A helical glutamate on FliS, a flagellar secretion chaperone from Vibrio, stands out in the site considered here: the starting nanobody reaches it through both backbone and side-chain hydrogen bonds. All structures and binding outcomes below come from computation, and none has been measured.

The target sequence is: MNSKFSKYRRNQLSELQGQSKFQLVARLYTEMIRRLERCEYLYSNKLSFTSNDFFKGKSESLGKVIQISQYLIETSDSSADEEISMLFIKMYSYIYQNAKLANNSLDADALRRAKAMAIKLPEVWETIPQDKRF

The starting nanobody, numbered sequentially rather than by an antibody scheme, is: QVQLQESGGGLVQPGGSLRLSCTASESNLILIRMGWYRQISGKERELVARIYGLSGSTDYSDSVKGRFTITRDNTKNTVYLQMNSLKRGDTAVYYCNALLFYENEVYNIWGQGTQVTVSS

Here is the predicted structure of the unmutated complex.
């Protein structure tokens, strides 16, 4: 495994400032959903993992969801259309709160709630007129 | 209903210091950002300083950089603005503003304002 590719991907994210924010946001939604699905797989197959591998996998997956939702919360503050930005900040904050709860307490209901909201994000995002996208 | 409690304003001589505080009234919330805007008489309200609750990132207007410091008390829903080396041009009404998530809703809330007067 070449660690340069991992650093290159992080640097690529910082270099993607000129890309459409709409495309970046959509990719972040996909990544959150993938990580939540990974966490569900871990919960459903807990006996197939050592305790260490289970908790490491859970923390890595939910940690990424927390990181992404934190970024989305803090970068979605916009004066252009406050009603739309507050709607998405609400959805992201809900995911953040439930992902933290699931990570800290092994709360399977919190995991389910975080995933249910995350799945709605791409559909709601696609309904936003392009001139109001932030 | 979440409310903001402000304190710390007053009259001070040029070169002096004041510390403003702002507290959100409820617990079990996510404090997304909190800070101060000010309204200098005859001008529009402008950002002074703010802090993002999750990352801890801060923003300052150019006119206060190096003189004002915004901090958060992690054990309370309270943010402080330490204002040093105050100038007569800092005289204004200072309004606390918070964006927060509470009981599955997002609120953008303003305080009532506190007067800061820098005069000899």
């Amino acid at each position: 495994m070449n660690s340069k590719f991992s650093k290159y991907r992080r640097n690529q994210l910082s270099e993607l400032q000129g890309q459409s924010k709409f495309q970046l946001v959509a990719r972040l939604y996909t990544e959150m959903i993938r990580r939540l699905e990974r966490c569900e797989y871990l919960y459903s197959n807990k006996l197939s993992f050592t305790s260490n591998d289970f908790f490491k996998g859970k923390s890595e997956s939910l940690g990424k969801v927390i990181q992404i939702s934190q970024y989305l919360i803090e970068t979605s503050d916009s004066s252009a259309d406050e009603e739309i930005s507050m709607l998405f900040i609400k959805m992201y904050s809900y995911i953040y709160q439930n992902a933290k709860l699931a990570n800290n307490s092994l709360d399977a209901d919190a995991l389910r709630r975080a995933k249910a909201m995350a799945i709605k994000l791409p559909e709601v995002w696609e309904t936003i007129p392009q001139d109001k996208r932030f | 209903q979440v409310q903001l409690q402000e304190s710390g304003g007053g009259l001070v001589q040029p070169g002096g210091s004041l510390r403003l505080s702002c507290t959100a009234s409820e617990s079990n919330l996510i404090l997304i950002r909190m800070g101060w805007y000010r309204q200098i008489s005859g001008k529009e309200r402008e950002l002074v300083a703010r802090i993002y609750g999750l990352s801890g990132s801060t923003d300052y207007s150019d006119s206060v950089k190096g003189r004002f410091t915004i901090t958060r008390d992690n054990t309370k829903n309270t943010v402080y603005l330490q204002m040093n080396s105050l100038k007569r041009g800092d005289t204004a009404v200072y309004y606390c503003n918070a964006l927060l998530f509470y009981e599955n809703e997002v609120y953008n809330i303003w305080g009532q304002g506190t007067q800061v007067t820098v005069s000899s």

That glutamate is the target's E74, and it is met by Y52, L54 and S55 of the binder's CDR2. In CDR1, I30 and I32 rest on the target's Y96 and I73, while CDR3 extends along the target from E82 to Y94. Each variant is made from the best design so far and compared with it. All changes are in the binder.

The L54S change in CDR2 is predicted to be severely damaging. Leucine lies against the target's Q70, I73 and Y96, and its backbone hydrogen bonds to E74. With serine, no reliable binding arrangement emerges. A small polar side chain probably cannot fill this largely hydrophobic patch.

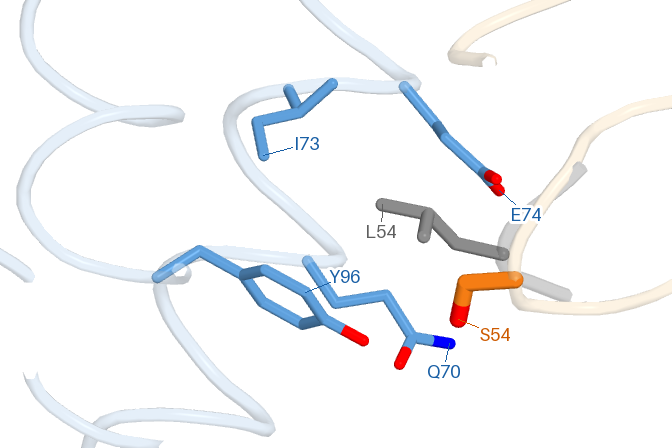
L54S is overlaid on the earlier pose near target Q70, I73, E74 and Y96, with the old side chain gray, the new one orange and target residues blue. Here and below, any dashes link polar atoms that lie close in one sampled model; the text goes by what most predictions agree on, which may be fewer bonds.

Next door, S55N also underperforms in silico by a wide margin. Serine engages the target's E74 with both its backbone and its hydroxyl, whereas the asparagine variant cannot be placed with confidence. Asparagine can donate hydrogen bonds too, but its longer side chain may not fit the same geometry.

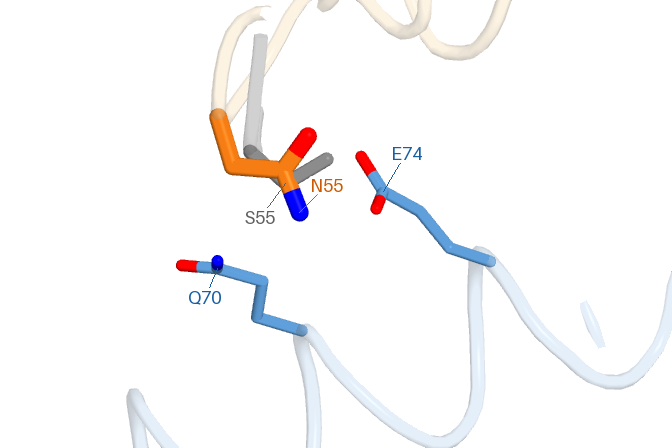
S55N is overlaid on the earlier pose beside target Q70 and E74.

R33L, in CDR1, is predicted to be highly damaging. The arginine has no persistent target contact in the starting design, yet replacing it leaves the pose uncertain. The contacts do not explain this, although the target's acidic D77 is nearby and may favor a positive charge.

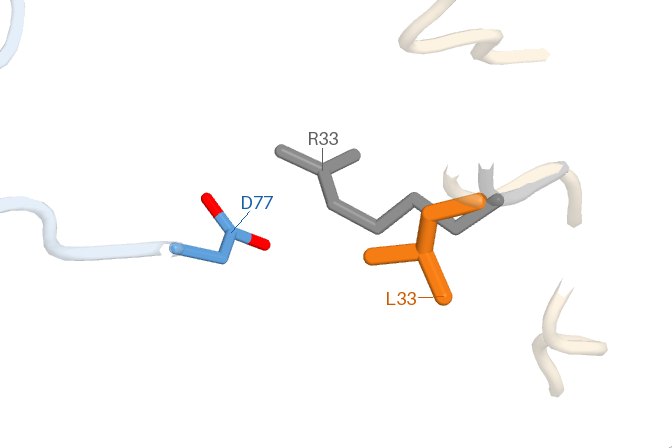
R33L is overlaid on the earlier pose near target D77.

In CDR3, F101Y is predicted to be advantageous and becomes the best design so far. Phenylalanine sits against the target's K90, S93 and Y94. Tyrosine keeps K90 and S93 but leaves Y94, as does the binder's N104. A ring with a hydroxyl may suit this partly polar surface, though no new hydrogen bond appears to account for the gain.

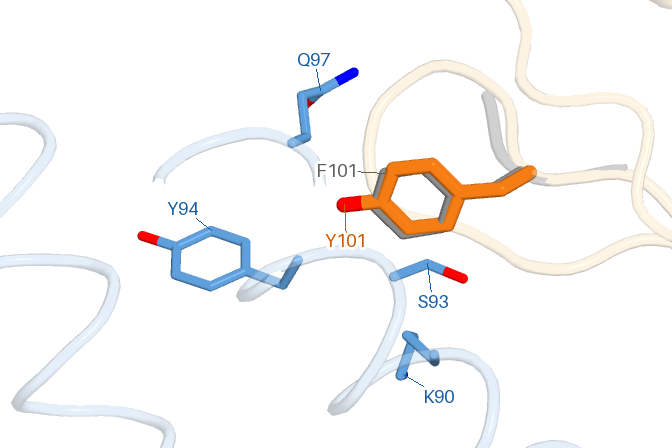
F101Y is shown with target K90, S93, Y94 and Q97.

Together, I30L and G53A are predicted to be tolerated, with no clear gain, and are not kept. Leucine retains isoleucine's contact with the target's Y96 and adds Q97, which the binder's Y101 now also reaches. Alanine, like the glycine before it, only grazes E74. Both changes are modest, and the added contacts bring no evident benefit.

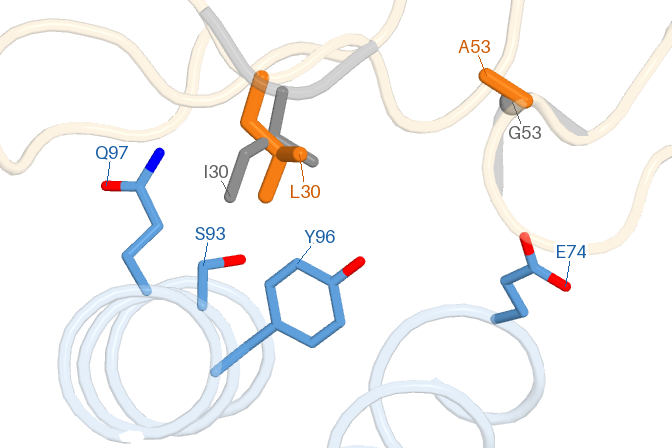
I30L and G53A are shown with target E74, S93, Y96 and Q97.

The CDR3 variant Y107W substantially underperforms in silico. Tyrosine only brushes the target's M86, and tryptophan makes no lasting contact. So small a loss hardly explains the result; the larger ring may instead disturb the loop's shape.

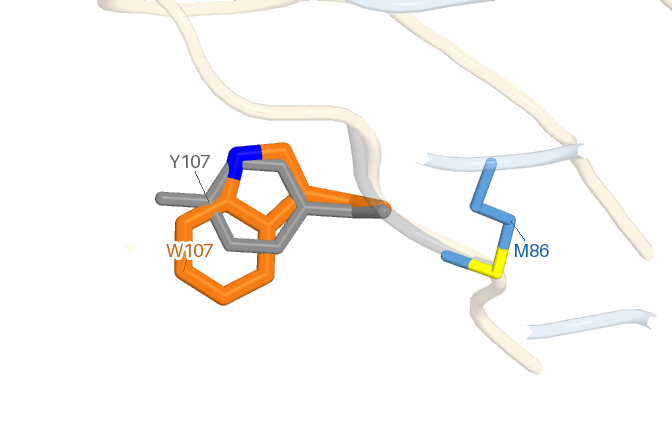
Y107W is shown near target M86.

Made on the design carrying Y101, S55N is again predicted to be severely damaging. Serine's hydrogen bonds to the target's E74 once more give way to an unresolved pose, so the improvement in CDR3 does not compensate.

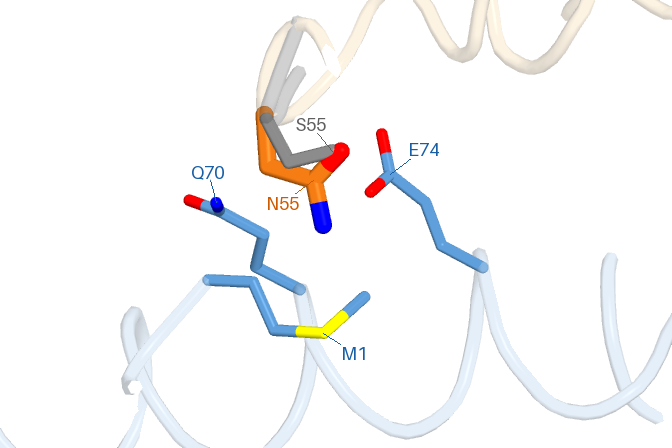
S55N is overlaid on the earlier pose with target M1, Q70 and E74.

With I30F, the binder underperforms heavily in silico. Where isoleucine meets the target's Y96, phenylalanine spreads across I73, S93, Y96 and Q97, and the binder's Y101 gains Q97. Broader contact need not mean a better fit: the rigid ring may crowd a space suited to an aliphatic side chain.

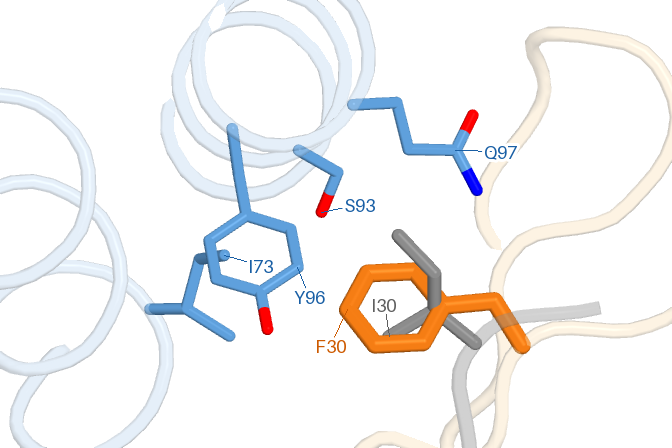
I30F is shown among target I73, S93, Y96 and Q97.

S55A is likewise predicted to be very damaging. Alanine removes the hydroxyl that bonds to the target's E74, and no dependable pose remains. Taken with the asparagine variants, this suggests that the position needs both small size and a hydrogen bond donor.

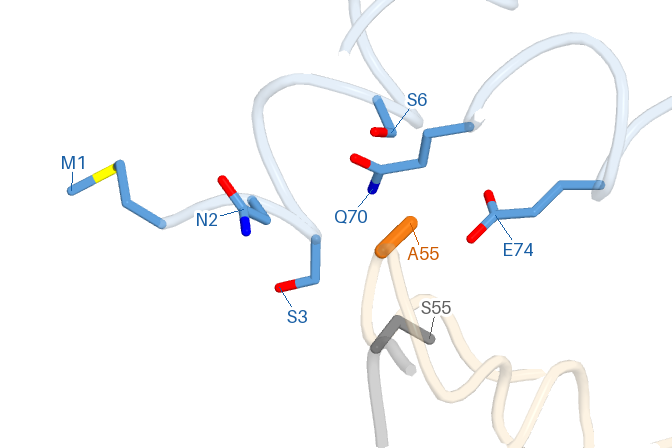
S55A is shown with target M1, N2, S3, S6, Q70 and E74.

The G53R variant in CDR2 markedly underperforms in silico. Despite its complementary charge, arginine forms no salt bridge with the target's E74 and skims it just as glycine does. Meanwhile, the binder's L54 loses contact with I73. Since alanine appears tolerable here, the likely problem is a long side chain unsettling the loop.

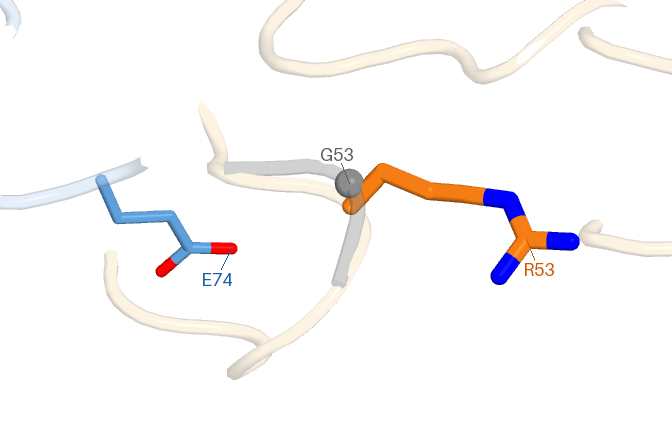
G53R is shown beside target E74.

Combining I30L with E103R outperforms in silico, and both changes enter the best design so far. Leucine rests on the target's Y96 as isoleucine does, and the binder's Y101 picks up Q97. Position 103, in CDR3, has no stable target contact as either glutamate or arginine. The charge reversal could act at a distance or through loop shape, but neither change is tested alone, so neither can take the credit.

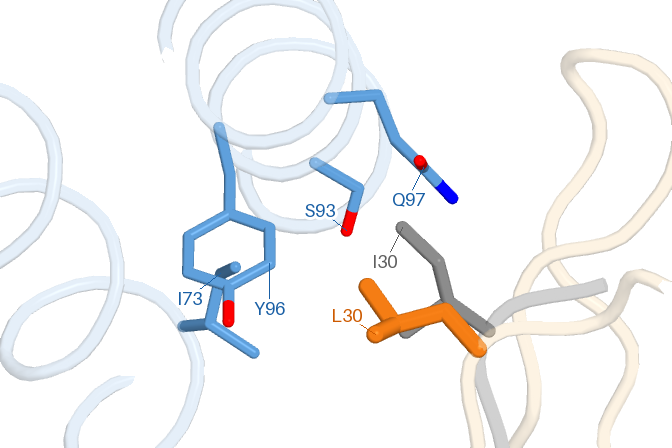
I30L is shown with target I73, S93, Y96 and Q97.

The CDR3 pair Y101F and N104L is predicted to be damaging. Phenylalanine keeps tyrosine's contacts with the target's K90, S93 and Q97 and adds Y94. Leucine also settles on Y94, where asparagine only lightly touches K90 and Y94. The result agrees with the earlier preference for tyrosine at 101, although leucine may share responsibility.

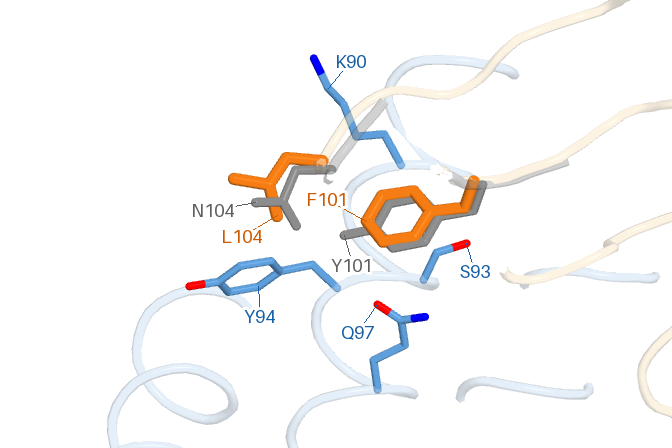
Y101F and N104L are shown with target K90, S93, Y94 and Q97.

L30E with N104D also underperforms in silico. Glutamate trades leucine's packing on the target's Y96 for a hydrogen bond to Q97, while aspartate lies more closely against Y94 than asparagine does. Lost hydrophobic contact or the cost of partly burying acidic groups could explain the decline, but the two changes cannot be separated.

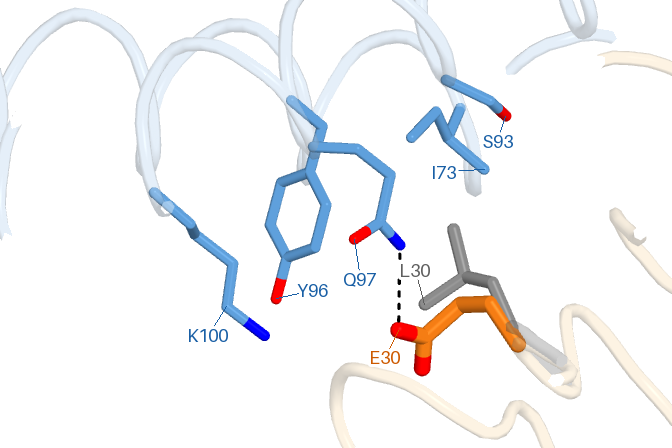
L30E is shown with target I73, S93, Y96, Q97 and K100.

Made together, Y101W and Y107L are predicted to be severely damaging. The original tyrosines contact the target's K90, S93 and Q97 from position 101 and graze M86 from position 107; the variant has no trustworthy pose. Tryptophan may be too large at 101, or the loop may depend on Y107, as Y107W also suggests.

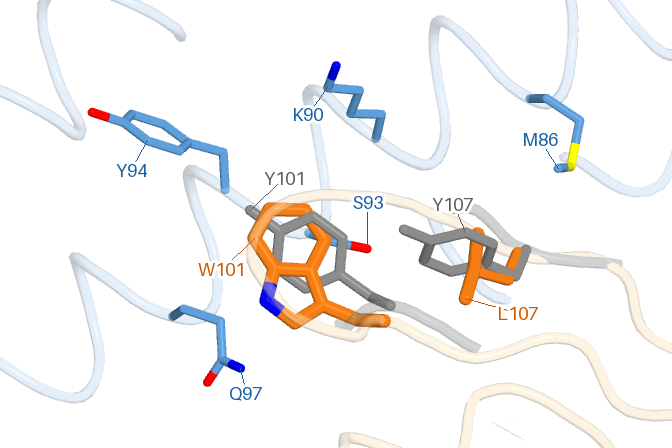
Y101W and Y107L are shown with target M86, K90, S93, Y94 and Q97.

N108H, in CDR3, is predicted to be tolerated, performing about as well as the best design so far without replacing it. Histidine reproduces asparagine's hydrogen bond to the target's E82 and its packing on M86. Either polar side chain seems able to fill this role.

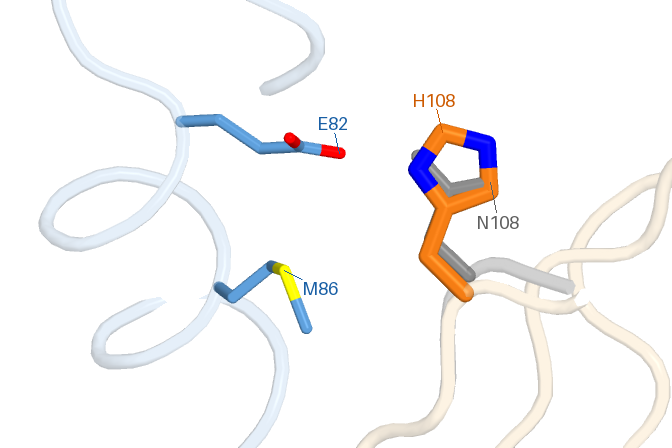
N108H is shown with target E82 and M86.

The variant carrying R33Y and L54E greatly underperforms in silico. In the best design so far, R33 packs against the target's D77 and forms a salt bridge with it, while L54 covers Q70, I73 and Y96 and bonds to E74 through its backbone. The variant adopts another pose, with tyrosine just reaching the target's T127 and glutamate making a backbone hydrogen bond to E83. Removing a charge pair and placing an acid on a hydrophobic patch beside E74 could each disfavor the original arrangement.

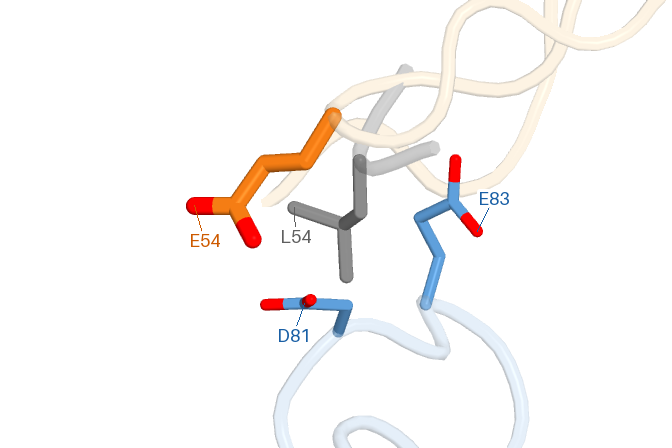
L54E is shown near target D81 and E83, with the old binder overlaid on the new pose.

The best design overall carries I30L, F101Y and E103R. It far outperforms the starting nanobody in silico, and its interface is predicted with confidence.

Its sequence is: QVQLQESGGGLVQPGGSLRLSCTASESNLLLIRMGWYRQISGKERELVARIYGLSGSTDYSDSVKGRFTITRDNTKNTVYLQMNSLKRGDTAVYYCNALLYYRNEVYNIWGQGTQVTVSS

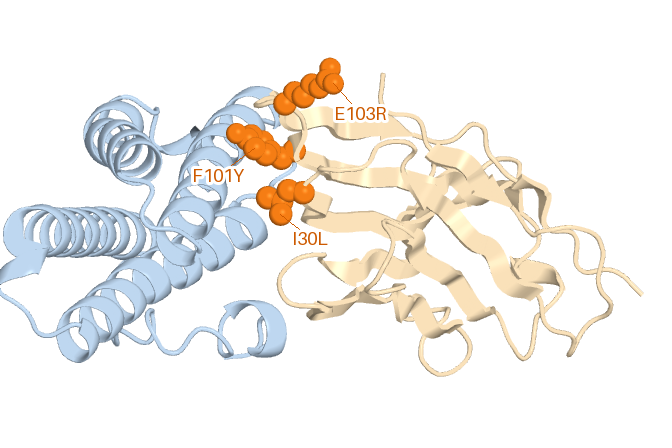
The final complex is shown with the target pale blue, the binder pale orange and side chains that differ from the start as orange spheres.

Against this target, the predictions favor a CDR2 fitted closely around E74, with serine at binder position 55 supplying hydrogen bonds, leucine at 54 covering Q70, I73 and Y96, and little bulk at 53. In CDR1, they favor a branched aliphatic residue at 30 against Y96 and arginine at 33 opposite D77. In CDR3, they favor tyrosine at 101 across K90, S93 and Q97, tyrosine retained at 107, and asparagine or histidine at 108 toward E82. Arginine at 103 is supported only alongside L30.

The modelled interface also includes the binder's I32 on I73, Y52 on E74, E105 paired with K90, and V106 on M86, I89 and K90, although none of these is varied. The predictions argue against polar replacements at 54, larger rings at 30 or 107, and losing S55 or R33. Extra contact for its own sake, particularly with the target's Y94, shows no computed benefit.